# Side-chain recognition between a minibinder and an enamine/imine deaminase

The starting design was a 65-residue minibinder directed at an enamine/imine deaminase.

Target: MPKTGFYADGAPTPAGPYSHGVVANGFLYTAGFGPQDATNDHAVPESVGDQTRQVLRNIQKVLAVHGLTLDDVVKSTVHLQDLADFAEFNEAYEEFFTAPYPVRTTVGSNLANILVEIDVVAALPQA

Starting binder: SRYRFRGMSEEEAERVAIRALENYLELGGSERFFQRIVDVFEKVFGMSRDEAERFLREVLRRYFQ

This is the structural model for those sequences.
Amino acid sequence: MPKTGFYADGAPTPAGPYSHGVVANGFLYTAGFGPQDATNDHAVPESVGDQTRQVLRNIQKVLAVHGLTLDDVVKSTVHLQDLADFAEFNEAYEEFFTAPYPVRTTVGSNLANILVEIDVVAALPQA
Amino acid sequence: SRYRFRGMSEEEAERVAIRALENYLELGGSERFFQRIVDVFEKVFGMSRDEAERFLREVLRRYFQ
């Protein structure tokens, strides 16, 4: 099989035809995750900082299915509703990563009633 | 430490563990994969390594025997 899709318990329910994660060619790709908390009726925190923390906690649950942590992430793609929020986003994001950091793109995007959405690519251990 | 789930409820930790261990078994149950899951619970969910290993072995026993 060229790819293997999977779902994580405790991550937000997909709103369409996508997997939480896909493994292919030694990498794990996640969906874009918003800050919904599946353990609390998909509640969304108020601030962009707290939304960022919840997004990254959602991603951690997806990575855990394959025994990975954020230290295994090689690339993150960040969508902000408003680029004026970059500093608060970046401060929260920094709490979850240590060097060497993933490569990162941060862009402004129209998001549906959320302030931040992130997807990541992680590397699986090689033989 | 960089953990955000130090006060994680037993029910939430158990749910994450069940899903990871289900996948671990589907993929052949290697000790190396098990130790990666232990590492997740130590580093991300705020358990000591001994606690994480005991917890994960108990989840295996309870839900997968």
């Amino acid at each position: 099989m060229p790819k293997t899709g999977f779902y994580a318990d405790g991550a937000p329910t997909p709103a369409g035809p996508y997997s939480h994660g896909v493994v292919a060619n030694g990498f794990l790709y996640t969906a874009g995750f918003g800050p919904q908390d599946a353990t609390n009726d998909h509640a969304v925190p108020e601030s962009v900082g707290d939304q960022t923390r919840q997004v990254l906690r959602n991603i951690q649950k997806v990575l855990a299915v394959h025994g990975l942590t954020l230290d295994d992430v090689v690339k993150s793609t960040v969508h902000l509703q408003d680029l004026a929020d970059f500093a608060e986003f970046n401060e929260a994001y920094e709490e979850f990563f240590t060097a060497p950091y993933p490569v990162r793109t941060t862009v402004g995007s129209n998001l549906a009633n959320i302030l931040v959405e992130i997807d990541v690519v992680a590397a699986l251990p090689q033989a | 430490s960089r953990y955000r789930f130090r006060g994680m409820s037993e029910e939430e930790a158990e749910r994450v563990a069940i899903r990871a261990l289900e996948n671990y078994l589907e993929l052949g149950g290697s000790e190396r994969f098990f130790q990666r899951i232990v590492d997740v619970f130590e580093k991300v969910f705020g358990m000591s390594r001994d606690e994480a290993e005991r917890f994960l072995r108990e989840v295996l026993r309870r839900y997968f025997q």

Two binder helices met the target. From the first, Glu12 formed a salt bridge with target Lys61, Arg19 hydrogen-bonded to the backbone of target Tyr7, and Asn23 engaged target Val65 and His66. From the second, Phe33, Arg36, Val40 and Val44 lay along the target's His66-to-Thr69 stretch.

All structures and binding effects described here were computed, and none was measured in a laboratory. Each mutant carried two binder swaps and was compared with the current lead, initially the starting design.

## 1. Binder Arg19 and Phe33

The predicted grip of p.Arg19Gln/p.Phe33Tyr on the target loosened. Gln19 kept the hydrogen bond to target Tyr7 and added one to the Asp9 backbone, while Tyr33 traded a close fit against target His66 for a backbone hydrogen bond. Binder Arg36 gained a salt bridge to target Asp72, but binder Asn23 lost its hydrogen bond to His66 and its fit against Val65. The new polar links apparently did not repay the losses.

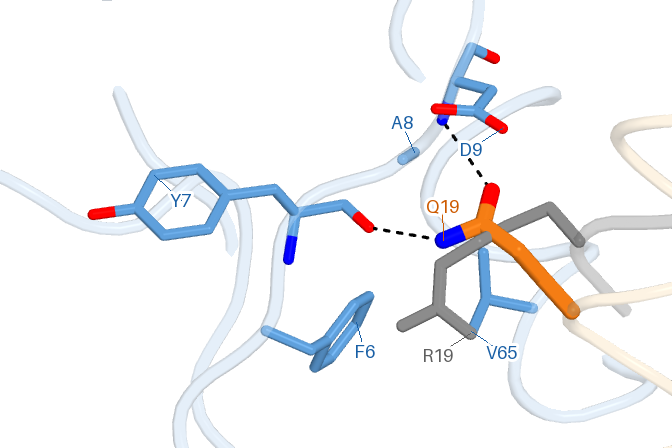
The p.Arg19Gln swap near target Tyr7, Asp9 and Val65, with the old side chain gray, the new one orange and target residues blue. These views use one predicted model apiece and draw its polar contacts as dashes; some don't hold up in repeat predictions, and the text doesn't count them.

## 2. Binder Arg4 and Asn23

For p.Arg4Asp/p.Asn23Arg, affinity seemed far lower than the lead's, and no reliable binding arrangement was predicted. Arg4, in a loop, had only grazed the target, whereas Asn23 had hydrogen-bonded to target His66 and the Val65 backbone. A long arginine may have been unable to reproduce those short-range bonds.

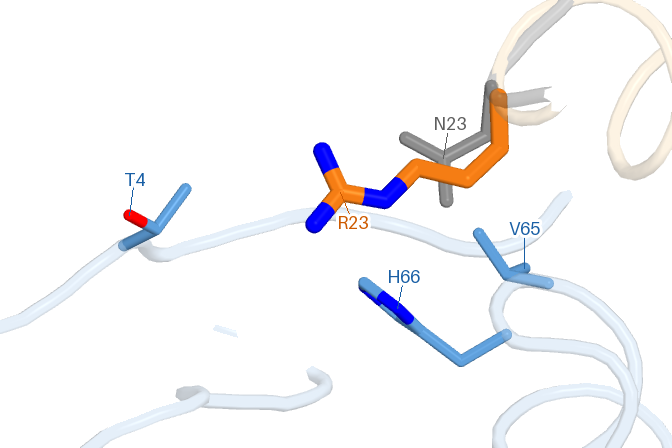
The p.Asn23Arg swap by target Val65 and His66, overlaid on the lead's pose.

## 3. Binder Asn23 and Arg36

Following p.Asn23Arg/p.Arg36Ile, the target was expected to be bound far worse. Both original residues had hydrogen-bonded to the target backbone, Arg36 at His66, and isoleucine has no side-chain donor. The mutant could not be placed with confidence, leaving each swap's share unknown.

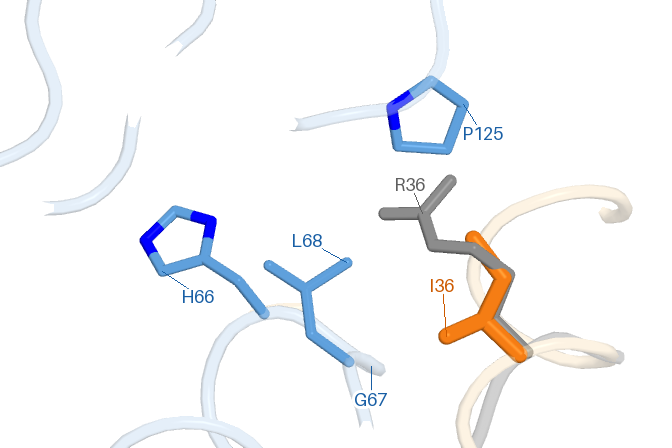
The p.Arg36Ile swap by target His66, Gly67 and Pro125, overlaid on the lead's pose.

## 4. Binder Ala20 and Val40

In brief, p.Ala20Gly/p.Val40Thr was predicted to be much worse. Ala20 had skimmed target Ala64 and Val65, and Val40 had rested against target Gly67 and Thr69. No dependable complex emerged. Glycine may have destabilized the first helix, while threonine put a hydroxyl where a methyl had served.

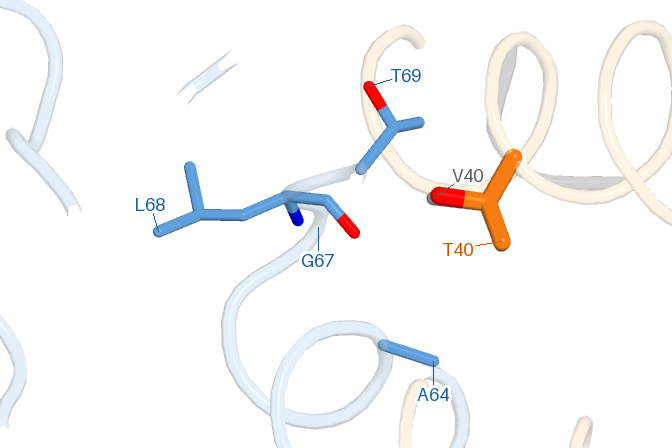
The p.Val40Thr swap by target Ala64, Gly67 and Thr69, overlaid on the lead's pose.

## 5. Binder Arg4 and Val40

As a result of p.Arg4Phe/p.Val40Asn, computed affinity decreased sharply, and the binding mode became uncertain. Arg4 had been peripheral, so suspicion fell more on Asn40, whose amide would be costly to bury against target Gly67 and Thr69 without hydrogen-bond partners.

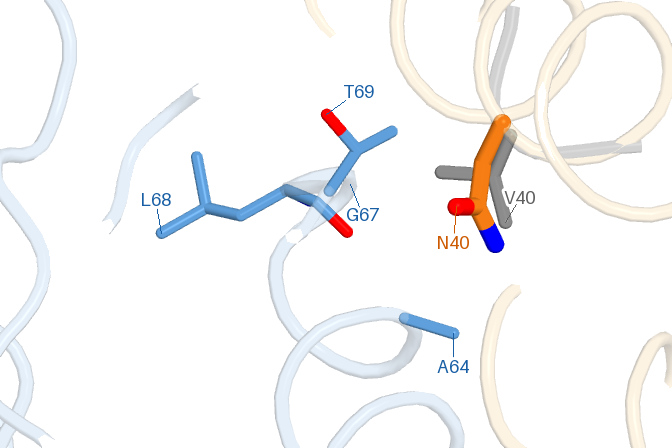
The p.Val40Asn swap by target Gly67, Leu68 and Thr69, overlaid on the lead's pose.

## 6. Binder Met8 and Tyr24

When introduced into the binder, p.Met8Ile/p.Tyr24Ser improved predicted binding. Loop residue Met8 had made no lasting contact, but Ile8 leaned on target Lys61, plausibly on its hydrocarbon stem. Neither Tyr24 nor Ser24 held steady contact with the target.

The binder also shifted. Its Gly7 backbone hydrogen-bonded to target Lys61 as Glu12 lost its salt bridge there, and its Arg15 paired with target Asp9. Neither swap could be credited alone, and both were carried forward in the new lead.

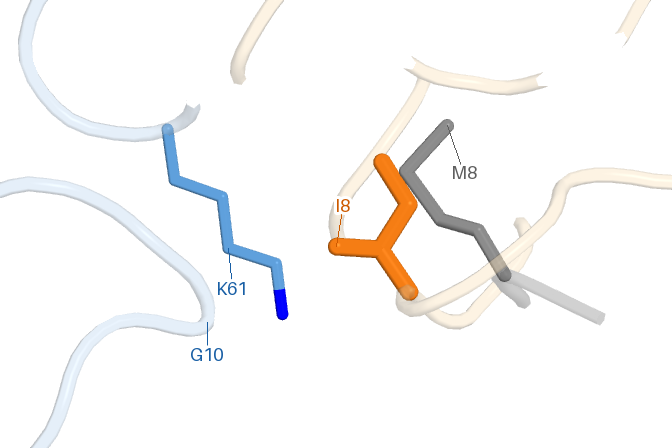
The p.Met8Ile swap by target Gly10 and Lys61, with the starting binder overlaid on the mutant's pose.

## 7. Binder Glu12 and Leu27

The modelled grip of p.Glu12Phe/p.Leu27Ile loosened greatly, with no trustworthy docking. Glu12 had lain against target Asp9, and Leu27 against target Pro125. An aromatic ring may have suited that polar loop poorly, and isoleucine's earlier branching may have altered the fit at the proline.

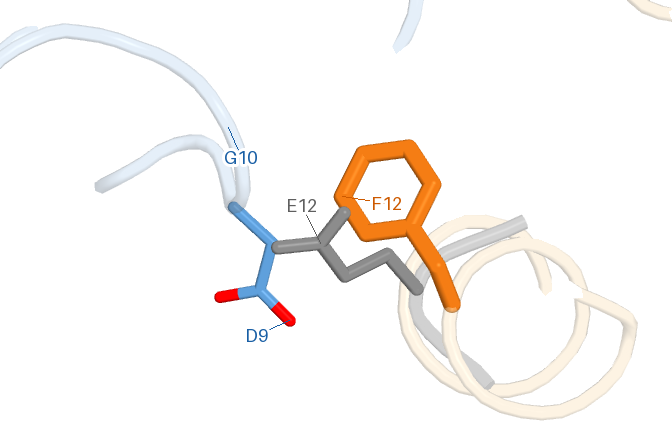
The p.Glu12Phe swap by target Asp9 and Gly10.

## 8. Binder Gly7 and Val40

The affinity of p.Gly7Glu/p.Val40Tyr appeared far lower in the prediction, and its position was unresolved. Val40 had nestled against target Ala64, Gly67 and Leu68, probably leaving little room for tyrosine. Gly7 had bonded to target Lys61 through its backbone, perhaps in a conformation that other residues adopt less readily.

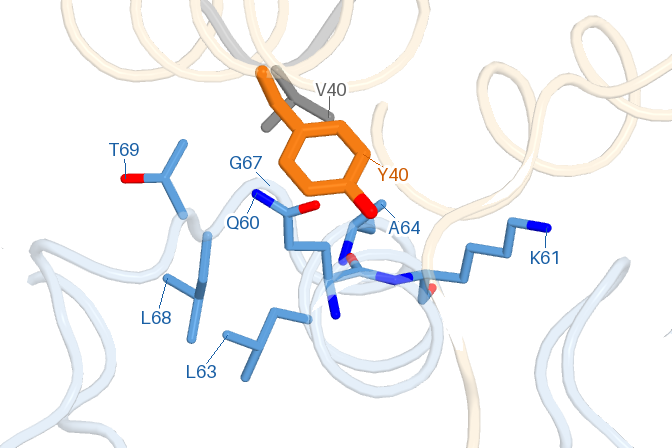
The p.Val40Tyr swap by target Ala64, Gly67 and Leu68, overlaid on the lead's pose.

## 9. Binder Arg15 and Val16

Following p.Arg15Ala/p.Val16Arg, the target was predicted to be held far less well. Alanine could not maintain Arg15's salt bridge to target Asp9, and arginine brought bulk and charge where Val16 had met target Ala64. No clear arrangement was found, so moving the charge one position along evidently did not substitute.

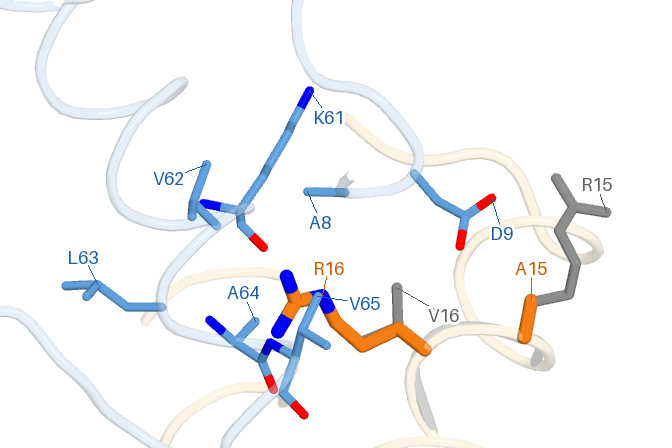
The p.Arg15Ala/p.Val16Arg swaps by target Asp9, Ala64 and Val65, overlaid on the lead's pose.

## 10. Binder Val44 and Met47

In a word, the forecast for p.Val44Ser/p.Met47Leu was better. Ser44 touched target Gln60 as valine had, and loop position 47 remained without steady contact. Binder Val40 and Lys43 gained contact with target Thr69, Glu12 moved from target Asp9 to Gly10, and Leu27 left target Pro125.

A smaller residue at 44 may have let the second helix settle closer, although the contacts did not clearly explain the gain. Both swaps joined the current lead.

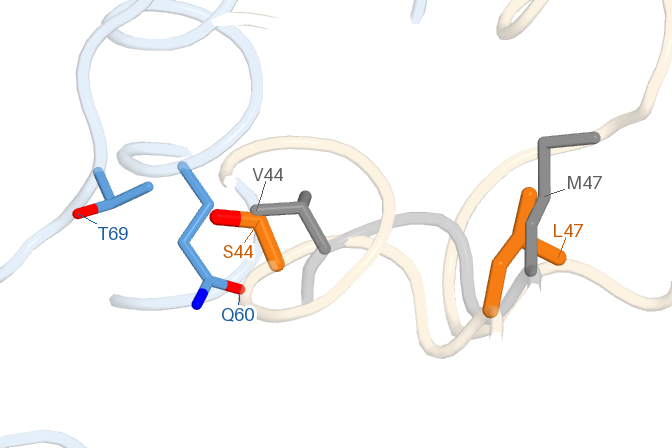
The p.Val44Ser/p.Met47Leu swaps, shown with target Gln60 and Thr69.

## 11. Binder Ser44 and Phe45

With p.Ser44Asp/p.Phe45Leu, predicted affinity fell steeply, and no convincing complex formed. Aspartate introduced a charge beside target Gln60, while leucine offered less surface than the ring that had covered target Lys61 and Ala64. Either could have been responsible.

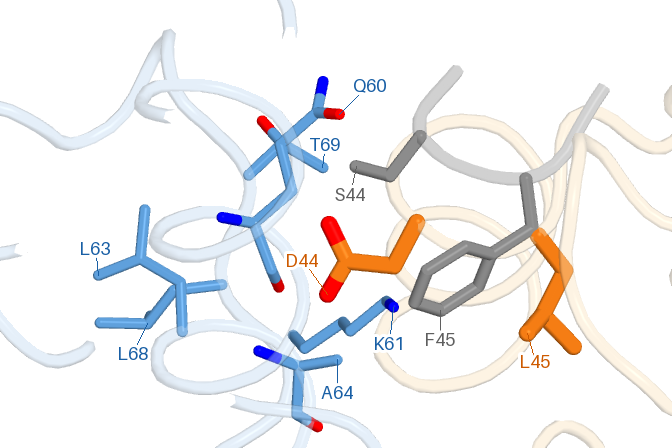
The p.Ser44Asp/p.Phe45Leu swaps by target Gln60, Lys61 and Ala64, overlaid on the lead's pose.

## 12. Binder Asn23 and Ser44

Introducing p.Asn23Met/p.Ser44Arg severely impaired modelled binding and left the placement in doubt. Methionine could not donate Asn23's hydrogen bond to the target Val65 backbone. Arginine, like aspartate before it, put a larger, charged group by target Gln60, where serine and valine had been accommodated.

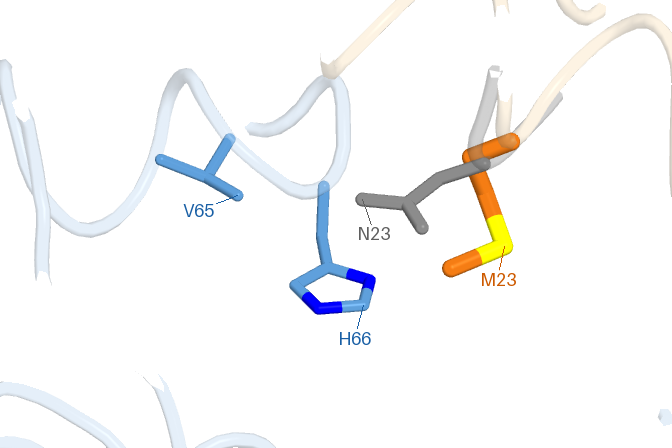
The p.Asn23Met swap by target Val65 and His66, overlaid on the lead's pose.

## 13. Binder Gly7 and Glu12

The predicted hold of p.Gly7Asn/p.Glu12Lys slackened markedly, without a settled orientation. Asparagine may have disturbed the loop that bonded to target Lys61. Glu12 had touched target Gly10, and lysine, like phenylalanine earlier, removed a negative charge from the vicinity of Lys61.

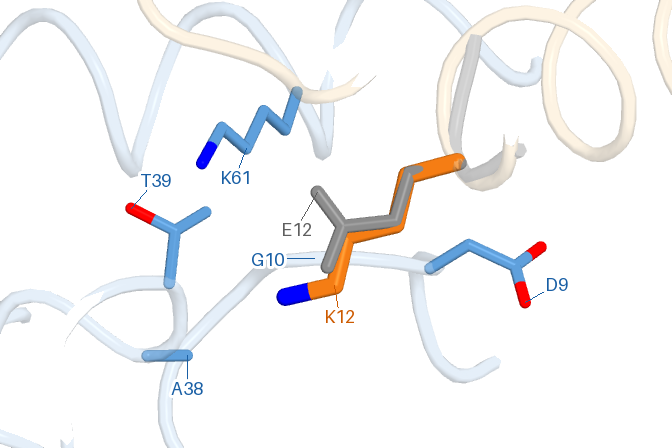
The p.Glu12Lys swap by target Asp9, Gly10 and Lys61, overlaid on the lead's pose.

## 14. Binder Arg36 and Val40

Computed affinity for p.Arg36His/p.Val40His seemed far below the lead's, and the docking was unreliable. Arg36 had linked the target's Gly67 backbone and Asp72, a task for which histidine is short and usually uncharged. A polar ring probably also fitted badly into Val40's niche among target Ala64, Gly67, Leu68 and Thr69.

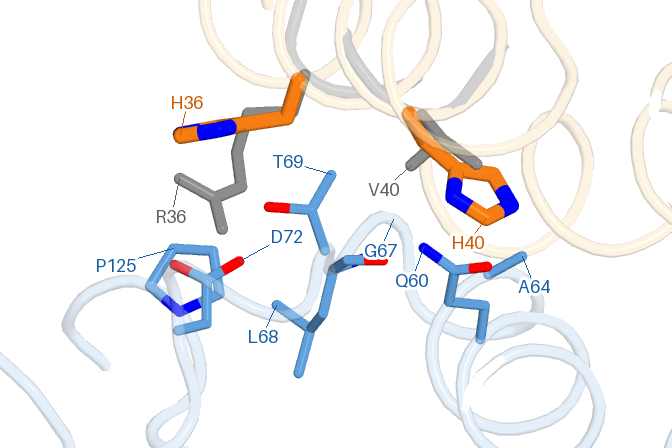
The p.Arg36His/p.Val40His swaps by target Ala64, Gly67, Thr69 and Asp72, overlaid on the lead's pose.

## 15. Binder Arg19 and Phe45

After p.Arg19Ser/p.Phe45Asp, much poorer binding was expected, with no well-defined complex. Serine presumably lacked the reach for Arg19's hydrogen bond to target Tyr7 and could not form its salt bridge to Asp9. Aspartate replaced the nonpolar cover over target Lys61 and Ala64 with a small charged group.

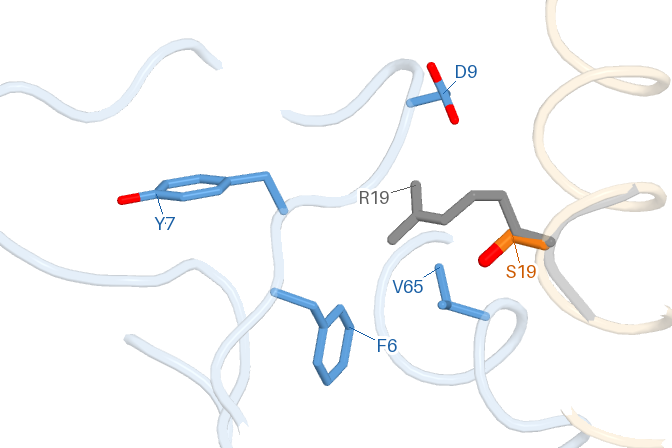
The p.Arg19Ser swap by target Tyr7, Asp9 and Val65, overlaid on the lead's pose.

## 16. Binder Asn23 and Arg36

The computed verdict on p.Asn23Arg/p.Arg36Ala was far worse. Alanine could supply neither of Arg36's polar links to target Gly67 and Asp72, and arginine again replaced the compact amide at target Val65. Like both earlier Arg23 mutants, this one could not be reliably positioned, which implicated that swap without isolating it.

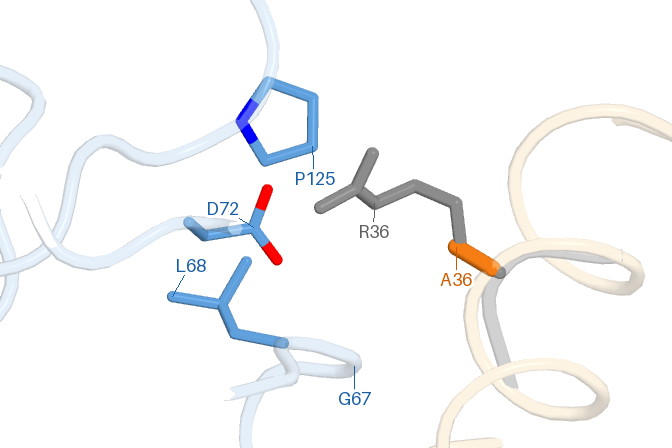
The p.Arg36Ala swap by target Gly67, Asp72 and Pro125, overlaid on the lead's pose.

## 17. Binder Arg19 and Lys43

As a result of p.Arg19Leu/p.Lys43Arg, predicted affinity decreased. Arg43 preserved lysine's contact with target Thr69 and salt bridge to Asp71. Leu19 still touched target Val65 but lost the bonds to Tyr7 and Asp9, making it the likelier cause. Gains elsewhere, including a restored bridge from binder Glu12 to target Lys61, did not make up the difference.

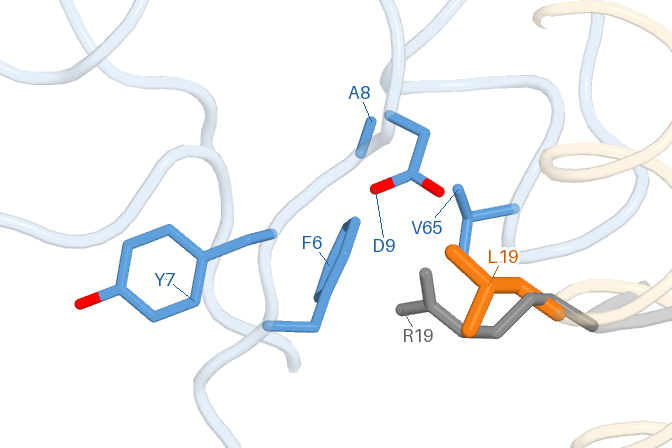
The p.Arg19Leu swap by target Tyr7, Asp9 and Val65.

## 18. Binder Arg19 and Arg36

Introducing p.Arg19Lys/p.Arg36Trp greatly impaired predicted binding. Lys19 retained only the contact with target Val65, and Trp36 only that with target Pro125. Both arginines' hydrogen bonds and salt bridges vanished, as did the bond from binder Gly7 to target Lys61. Positive charge alone thus seemed insufficient at 19, where arginine's branched tip could serve two partners.

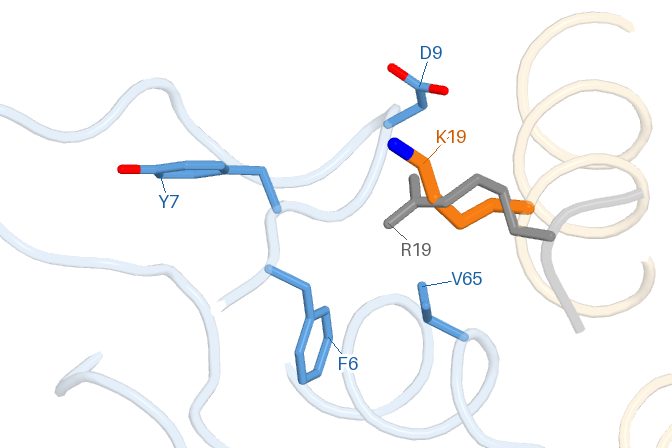
The p.Arg19Lys swap by target Tyr7, Asp9 and Val65.

## What the target favored

The best design overall was mutant 10, carrying p.Met8Ile/p.Tyr24Ser/p.Val44Ser/p.Met47Leu. Its interface was modelled with confidence, and it was predicted to bind far better than the starting design.

Final binder: SRYRFRGISEEEAERVAIRALENSLELGGSERFFQRIVDVFEKSFGLSRDEAERFLREVLRRYFQ

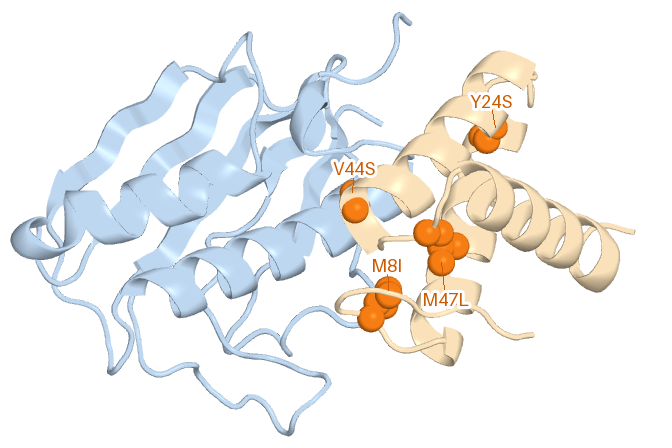
The final complex, with the target pale blue, the binder pale orange and side chains that differ from the start as orange spheres.

Because swaps came in pairs, the preferences at single positions remained inferences. The predictions favored a nonpolar center around target Ala64, with compact valines at binder positions 16 and 40 and a broad phenylalanine at 45. Nearby, they favored Gly7 and Ile8 at target Lys61, Glu12 at target Gly10, and a small, uncharged residue at 44 facing target Gln60.

Around that center, they favored binder Arg15 and Arg19 for target Asp9, Arg36 for Asp72, and a basic residue at 43 for Asp71. Arg19, Asn23 and Arg36 also supplied donors to the target backbone at Tyr7, Val65 and Gly67, respectively, and binder Phe33 lay against target Pro125.

The predictions argued against polar or bulky residues at 40, long side chains at 23, charge at 44, and replacing Gly7, Phe45 or the arginines at 19 and 36. Both predicted gains came from mutants that left these anchors intact and altered residues with little or no target contact.